Side-chain substitutions in an antibody Fv modelled against an Ignicoccus protein

A lone tryptophan, the only one in the target sequence, lies beside a pair of arginines in the largely helical site considered here. The target is the Nitrosopumilus output domain-containing protein from Ignicoccus, possibly just one domain of it, and the binder is an antibody Fv. Every structure and every change in binding described below is computed rather than measured.

Target sequence: MPKYPDFLRQVFNVVIAEHQNEIGSRLASDLRRMVWTAESKFKFNSFEVEDPREGLKKYFETEFAEVLKLLKPYKNVVEDLIEKVEEYYGKELAEILREKYKKIVSKEN

Starting design: VH: EVQLVQSGAEVKKPGSSVKVSCKASGGSFNNYPYSWVRQAPGQGLEWMGGYDAFAGMANYAQKFQGRVTITADESTSTAYMELSSLRSEDTAVYYCARGEYLEVKKGKSSLGTTVYWGQGTLVTVSS VL: DIQMTQSPSSLSASVGDRVTITCRASQSIHKTLNWYQQKPGKAPKLLIYDASRLQSGVPSRFSGSGSGTDFTLTISSLQPEDFATYYCQQSFNTPYTFGQGTKLEIK

Folding the sequences together gives this model.
Amino acid sequence: MPKYPDFLRQVFNVVIAEHQNEIGSRLASDLRRMVWTAESKFKFNSFEVEDPREGLKKYFETEFAEVLKLLKPYKNVVEDLIEKVEEYYGKELAEILREKYKKIVSKEN
Amino acid sequence: EVQLVQSGAEVKKPGSSVKVSCKASGGSFNNYPYSWVRQAPGQGLEWMGGYDAFAGMANYAQKFQGRVTITADESTSTAYMELSSLRSEDTAVYYCARGEYLEVKKGKSSLGTTVYWGQGTLVTVSS
Amino acid sequence: DIQMTQSPSSLSASVGDRVTITCRASQSIHKTLNWYQQKPGKAPKLLIYDASRLQSGVPSRFSGSGSGTDFTLTISSLQPEDFATYYCQQSFNTPYTFGQGTKLEIK
Repeated sequence: MPKYPDFLRQVFNVVIAEHQNEIGSRLASDLRRMVWTAESKFKFNSFEVEDPREGLKKYFETEFAEVLKLLKPYKNVVEDLIEKVEEYYGKELAEILREKYKKIVSKEN
Repeated sequence: EVQLVQSGAEVKKPGSSVKVSCKASGGSFNNYPYSWVRQAPGQGLEWMGGYDAFAGMANYAQKFQGRVTITADESTSTAYMELSSLRSEDTAVYYCARGEYLEVKKGKSSLGTTVYWGQGTLVTVSS
Repeated sequence: DIQMTQSPSSLSASVGDRVTITCRASQSIHKTLNWYQQKPGKAPKLLIYDASRLQSGVPSRFSGSGSGTDFTLTISSLQPEDFATYYCQQSFNTPYTFGQGTKLEIK
């Protein structure tokens, strides 16, 4: 099983590729770089996380939040990502991601 | 400061291939997007393709699909463009260019874009 | 593919003039538009990115504006070194197409 969040990055890249015509190649490229950066920062900051599920919860709440902010106008992209997270990691983690996105969308600007 | 130095001019016969190199120096090579742009004599700029390091794939303009291959060698900081099945209308100056990705610092996105161009490589295709 | 149409194709102007070059995209590209200057025998040089952001080292007489499909490059007071060909390029979606160019001649 790939390590968290490496496998999530692969899932995310599939979702972005499926939506690339809608969001544009430039934003897609930027998002891929940002996810890579977020993953790298999280691994250094969460060096000794033993439970992959706790690692992903923290990741969604911290480093991955910047990626979600760029996806604020693209609810369908985020819904596809949530669906895949539920499929591979379960409903609890998917709901954490959904709630984080709801908070981001509810903020002005 | 990043400098892009391209390989020298080439004269080719129709049906052959050319591989142009683009060596980066004075800065980082890895994890940047590279593009190839050509310009026929007296004509405008034409985007041929580029490489997205984080997708792990190249994208090509449909006109060149099947004839162009864009690769990179990180150990030598060199990008390559190979164009096959050359025709006389492929006579042009070929440029490599390095762009940038969006950066986020302390929760704010940086939208700075810097593009570095190589000096160009003239490829002449004639019988 | 997104087509980029520049206007005019060529232009003559005097030193000190205000010059405006336009670029139209065949579909919305938001603000993902670059402007380049190219002098004979040289590689293009980036002037403006993201429609209106001035590249470092570019004189402040150059400015860009626009969003969506219609974009403008303005030179507020033309200088002798500004004779060149100018290109717009969309960077929204691949292939990242260029306009056909505008040749600026200074008298």

Binder residues are labelled HC (heavy chain) or LC (light chain), and unlabelled residues belong to the target. Numbering is sequential along each chain. At the outset, CDR-H2 faces S29, R32, R33 and W36, while CDR-H3 reaches across S29, D30, R33, M34, E66 and L70. CDR-L3 lies along I23 to R26. Each step modifies the current lead, the best design so far, and is compared with it.

Step 1. HC D52N replaces a CDR-H2 aspartate that hydrogen-bonds to S29 and forms a salt bridge with R32. LC F92Y alters a CDR-L3 ring resting on I23 and G24, at a position whose backbone bonds to S25 and R26. Introducing the pair decreases predicted affinity, and no reliable pose emerges. Losing the charge opposite R32 may matter, although the added hydroxyl could also contribute.

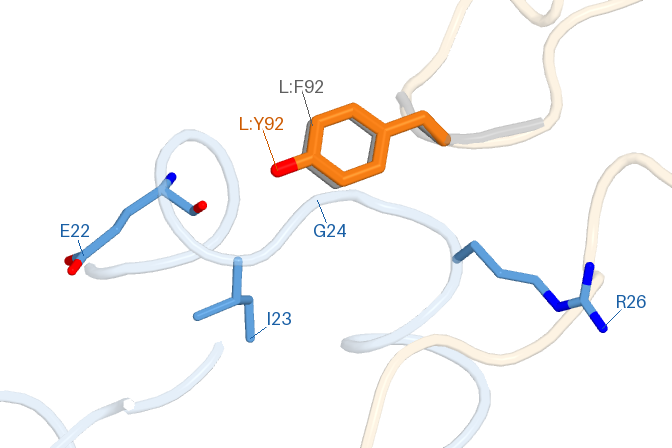
LC F92Y overlaid on the lead's pose near I23, G24 and R26, with the old side chain gray, the new one orange and target residues blue. In every panel, a dashed line is a polar contact in that particular model; the text goes by what most predictions agree on, which may be fewer bonds.

Step 2. HC F54D changes the ring lying against R32, R33 and W36, and LC F92L the ring on I23 and G24. HC S109Q and LC S91I replace serines that graze L70 and R26, respectively. This variant is predicted to be a much weaker binder than the current lead, and it cannot be placed with confidence. Aspartate might complement the arginines, but it is probably a poor partner for the tryptophan.

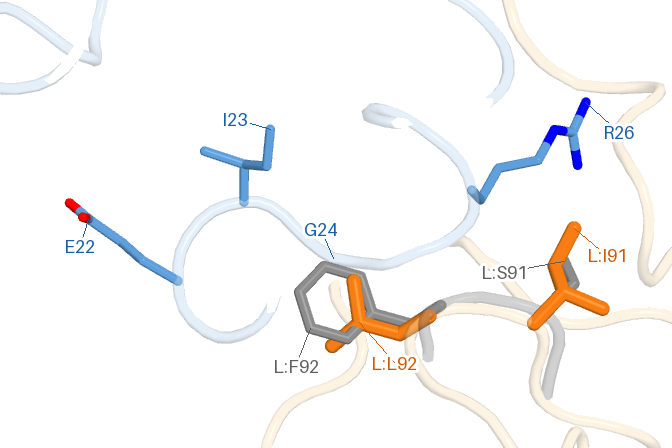
LC F92L and LC S91I overlaid on the lead's pose beside I23, G24 and R26.

Step 3. In CDR-H3, HC L102R replaces a leucine that packs against D30 and L70 and bonds to D30 through its backbone. HC E103T changes a neighbour in slight contact with R33. For predicted binding, the pair is strongly detrimental. The pose is uncertain, but both substitutions make the loop more positive near an arginine-rich helix, which may be unfavorable.

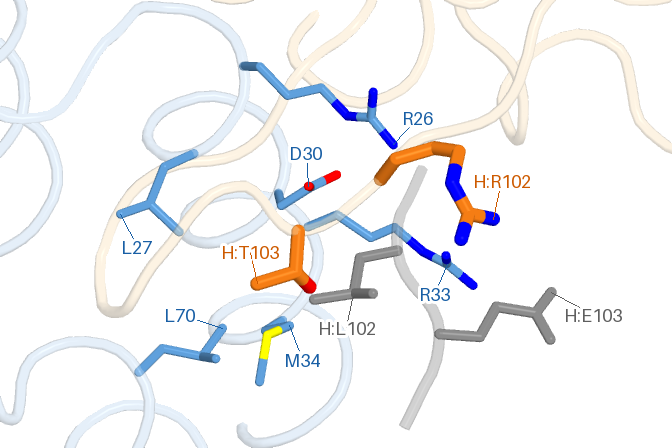
HC L102R and HC E103T overlaid on the lead's pose near D30, R33, M34 and L70.

Step 4. HC L102R returns with HC V104N, whose valine contacts M34 and E66. LC F92N removes the ring on I23, and LC N93Y replaces an asparagine bonded to the backbone and side chain of S25. Predicted binding falls far below that of the current lead, with no dependable pose. Turning several hydrophobic contact residues polar at once plausibly costs much of the packing.

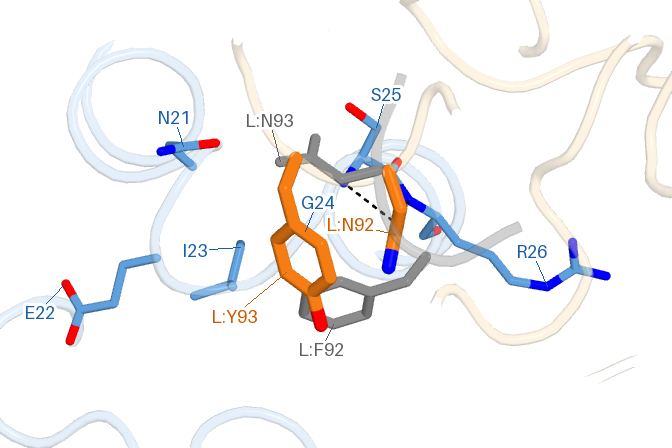
LC F92N and LC N93Y beside target residues N21 to R26.

Step 5. HC G107K adds a side chain where glycine skims E66, while LC F92E puts an acid in place of the ring on I23 and G24. The modelled pair appears to impair binding severely, and the placement is unresolved. Any attraction between lysine and E66 may be outweighed by setting a charge against nonpolar I23.

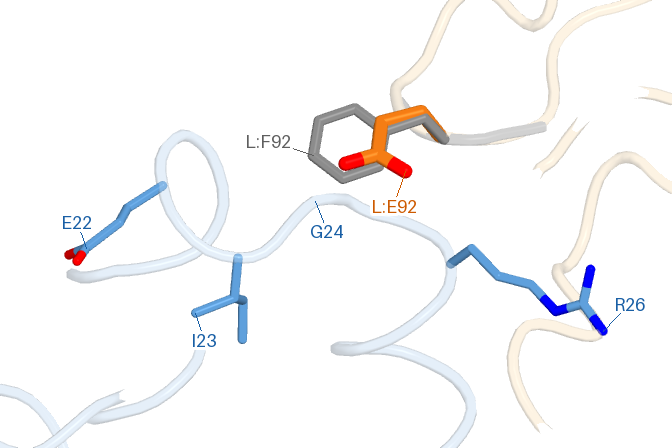
LC F92E overlaid on the lead's pose near E22, I23, G24 and R26.

Step 6. HC F54N alters the contact with R32, R33 and W36, HC L102I that with D30 and L70, and LC N93G that with S25. HC G99E changes a position with no stable target contact. The predicted consequence is greatly weakened binding, without a trustworthy pose. A polar residue facing W36 is again a possible cause, though none of the substitutions is isolated.

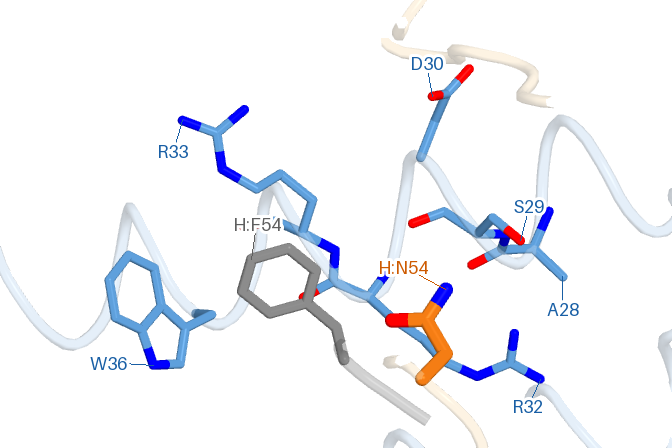
HC F54N overlaid on the lead's pose near R32, R33 and W36.

Step 7. HC Y101L replaces a tyrosine resting on S29 and R33, and LC S91D the serine grazing R26. LC N93G and LC Y96F change residues that respectively hydrogen-bond to and pack against S25. Introducing this set leaves predicted affinity about unchanged, so it is not retained. In a shifted pose, LC D91 forms a salt bridge with R26. However, HC L101 has no stable contact, LC G93 and LC F96 touch only lightly, and HC D52 and HC F54 lose their hold on R32. The new ion pair may offset these losses.

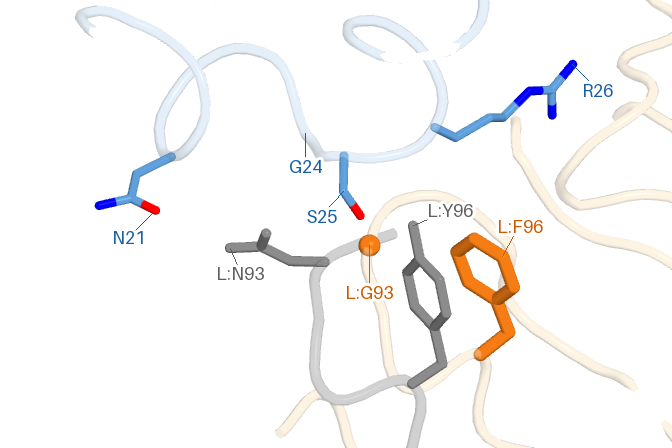
LC N93G and LC Y96F near G24, S25 and R26.

Step 8. LC S91A removes the hydroxyl from the serine near R26, and LC N93Y replaces the asparagine bonded to S25. The variant is expected to bind far more weakly than the current lead, and no convincing pose is found. Since glycine at LC 93 was accommodated in step 7, the bulk of tyrosine may matter more than the missing hydrogen bonds.

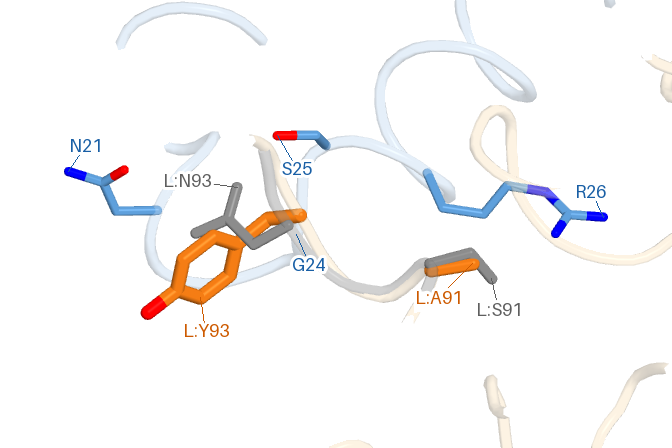
LC N93Y and LC S91A overlaid on the lead's pose near N21, S25 and R26.

Step 9. HC P33E in CDR-H1 and LC T32S in CDR-L1 both change residues without a stable target contact. For predicted binding the pair is beneficial, and this design becomes the current lead. HC E33 forms a salt bridge with R26, whereas LC S32 stays out of contact. As the pose shifts, the HC N31 backbone bonds to R33 and LC Y96 packs against R26, at the expense of some packing on S29 and R32. Pairing R26 with an acid is the likeliest explanation, although neither substitution is tested alone.

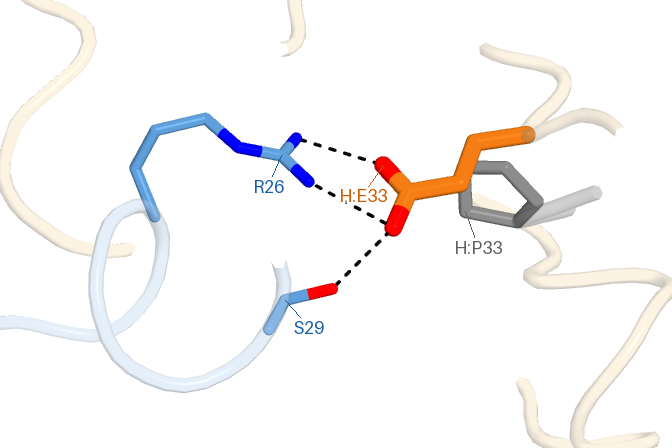
HC P33E with target residues R26 and S29.

Step 10. HC S110W and HC L111H replace residues that brush D30, and HC G112R a glycine whose backbone bonds to it. LC Y96D removes a tyrosine that now packs against S25 and R26 and bonds to the R26 backbone. With these substitutions, predicted binding is sharply down and the pose is undetermined. The enlarged CDR-H3 may crowd D30, and aspartate cannot reproduce the tyrosine's packing.

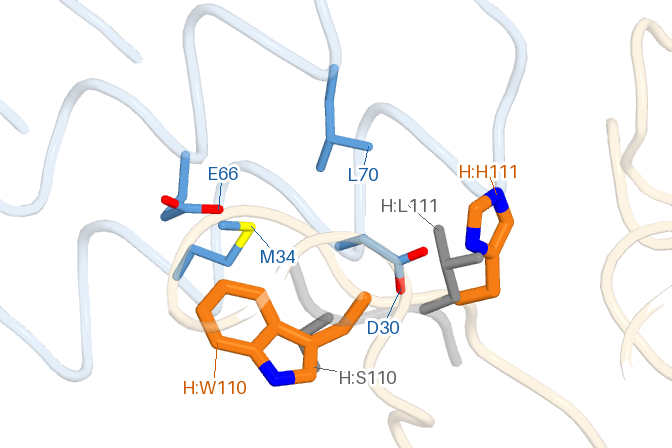
HC S110W and HC L111H overlaid on the lead's pose near D30, M34, E66 and L70.

Step 11. HC Y32L changes a residue with no persistent target contact, and LC Y96M replaces the tyrosine on S25 and R26. In the model, the pair appears to impair binding greatly, leaving no credible pose. Methionine offers neither ring nor hydroxyl, which may explain the loss, but an indirect effect on CDR-H1 is also possible.

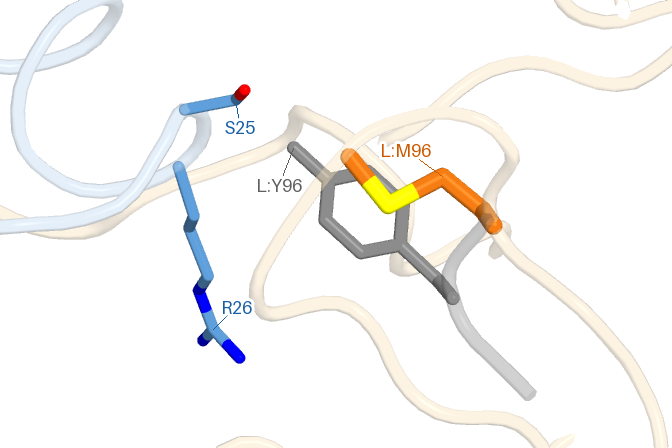
LC Y96M beside S25 and R26.

Step 12. HC G107V changes a glycine now out of contact, while HC L111R and LC H30F replace residues skimming D30 and Y74, respectively. LC N93R replaces the asparagine bonded to S25. The computed consequence is much weaker binding, with no reliable placement. The added arginines are bulky and may be repelled by R26.

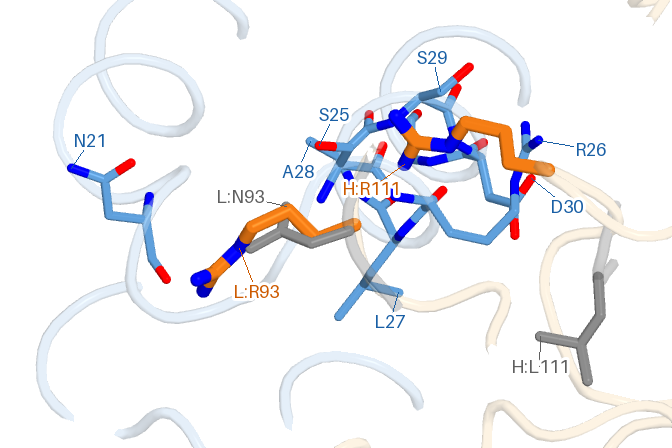
HC L111R and LC N93R overlaid on the lead's pose near S25, R26 and D30.

Step 13. HC S109A removes a hydroxyl now bonded to E66. HC S110K and LC S91L replace serines grazing D30 and R26, and LC Y96F alters the tyrosine on S25 and R26. Introducing these substitutions decreases predicted affinity. HC A109 only brushes M34, HC K110 has no stable contact, LC L91 still grazes R26, and LC F96 retains just a light touch on S25. HC L102 gains packing on D30, but HC N31 loses its backbone bond to R33. The lost hydrogen bonds probably account for the decline together, since LC Y96F also featured in the neutral step 7.

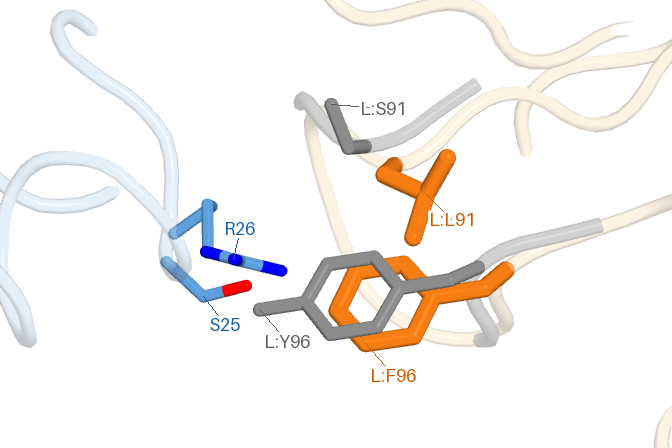
LC Y96F and LC S91L beside S25 and R26.

Step 14. LC N93Q lengthens the amide bonded to S25, and LC Y96D replaces the ring against S25 and R26. This variant is predicted to bind far less well than the current lead and has no well-defined pose. Mere proximity to R26 seems insufficient for an acid to help, particularly when it displaces a packing residue.

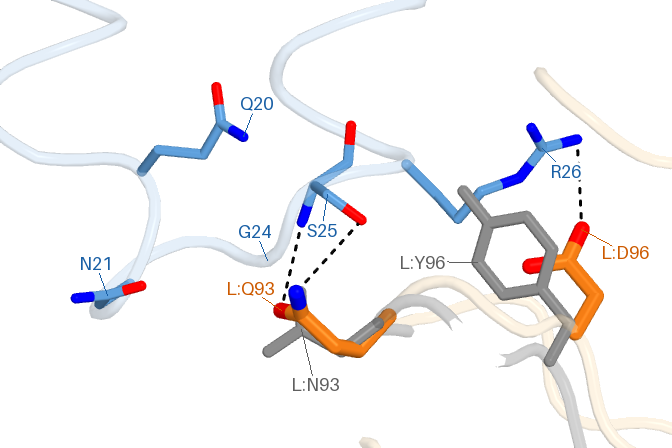
LC N93Q and LC Y96D near N21, S25 and R26.

Step 15. HC E33Y removes the acid paired with R26, and HC K106H changes a residue without stable contact. LC F92D and LC Y96H replace the rings lying along I23 to R26. For computed binding, the set is strongly detrimental, and the pose is uncertain. Giving up the salt bridge and altering both rings plausibly undermines the hold on this segment from both chains.

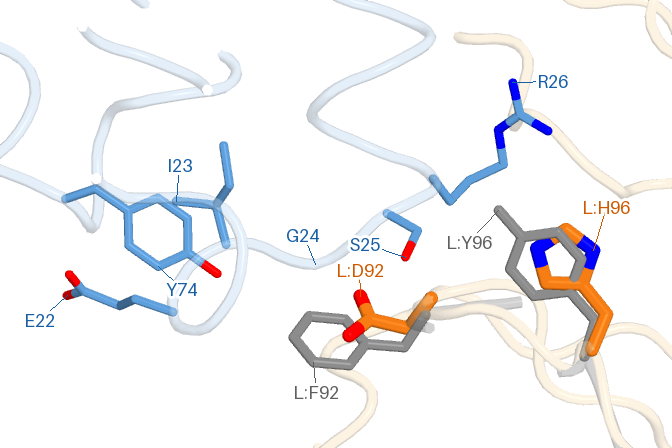
LC F92D and LC Y96H overlaid on the lead's pose near I23, G24, S25 and R26.

Step 16. HC N30K and HC G99T change positions lacking stable contacts. HC F54V shrinks the residue against R33 and W36, and HC L111S replaces the leucine brushing D30. Predicted binding is up, and this variant becomes the current lead. HC K30 packs against W36 and bonds to R33 through its backbone, while HC V54 preserves the packing on both. HC T99 grazes R26, and HC S111 has no lasting contact. In the shifted pose, HC N31 bonds to R33 through its side chain instead of its backbone, HC Y101 regains S29, and HC L102 regains its backbone bond to D30. LC Y96 loses its packing on R26. Fuller engagement of R33 and W36 may explain the gain, though no single substitution can be credited.

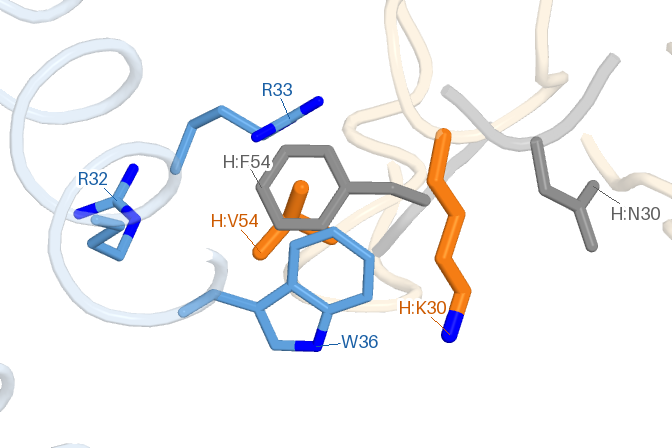
HC F54V and HC N30K with R32, R33 and W36.

Step 17. HC N31S changes the residue bonded to R33, and HC Y101F the tyrosine on S29 and R33. HC L102E replaces the leucine on D30 and L70, and LC F92Y the ring on I23 and G24. The modelled combination appears to impair binding severely. HC S31 keeps a bond to R33 and packs against R33 and W36, and HC V54 reaches R32. However, HC E102 has no stable contact, HC F101 loses S29, and LC Y92 loses I23 while keeping its backbone bonds. HC K30 also releases R33 and W36, and LC T94 loses its side-chain bond to S25. Repulsion between HC E102 and D30 is a plausible contributor.

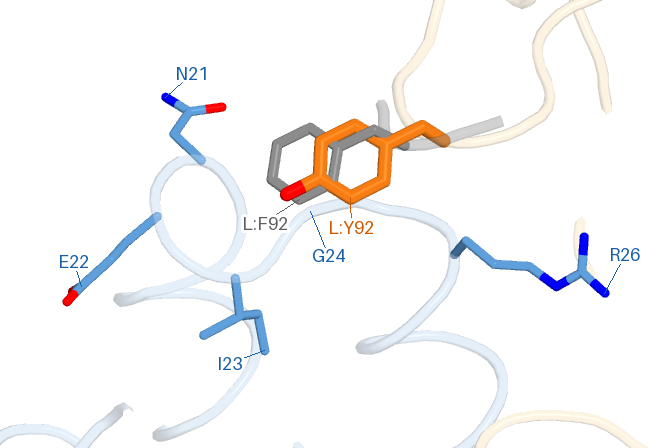
LC F92Y beside E22, I23, G24 and R26.

The best design overall is that of step 16, which carries HC N30K, HC P33E, HC F54V, HC G99T, HC L111S and LC T32S. It is predicted to bind far better than the starting design, although its modelled interface is only moderately confident.

Final design: VH: EVQLVQSGAEVKKPGSSVKVSCKASGGSFKNYEYSWVRQAPGQGLEWMGGYDAVAGMANYAQKFQGRVTITADESTSTAYMELSSLRSEDTAVYYCARTEYLEVKKGKSSSGTTVYWGQGTLVTVSS VL: DIQMTQSPSSLSASVGDRVTITCRASQSIHKSLNWYQQKPGKAPKLLIYDASRLQSGVPSRFSGSGSGTDFTLTISSLQPEDFATYYCQQSFNTPYTFGQGTKLEIK

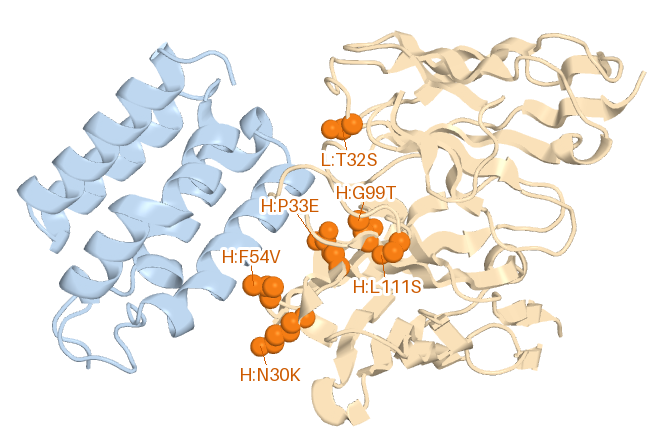
The final complex, with the target pale blue, the binder pale orange and side chains that differ from the start as orange spheres.

Because substitutions always come in groups, the preferences at individual positions remain inferences. The predictions favor acids placed to pair with the target's arginines: HC E33 opposite R26, where it also bonds to S29, and HC D52 opposite R32. Around R33 and W36 they favor nonpolar packing, for which valine suffices at HC 54, supported by HC K30 and a hydrogen bond from HC N31. In CDR-H3 they favor tyrosine at HC 101 on S29 and R33, leucine at HC 102 on D30 and L70, and valine at HC 104 on M34.

Along I23 to R26, the preferred arrangement is phenylalanine at LC 92 with its backbone bonds intact, small polar residues at LC 93 and LC 94 bonding to S25, and tyrosine at LC 96. The predictions argue against charged or small polar replacements at HC 54, HC 102, LC 92 and LC 96, and against bulk at LC 93 or HC 110 to HC 112. Added charge looks most useful where it finds a partner without displacing an existing packing contact.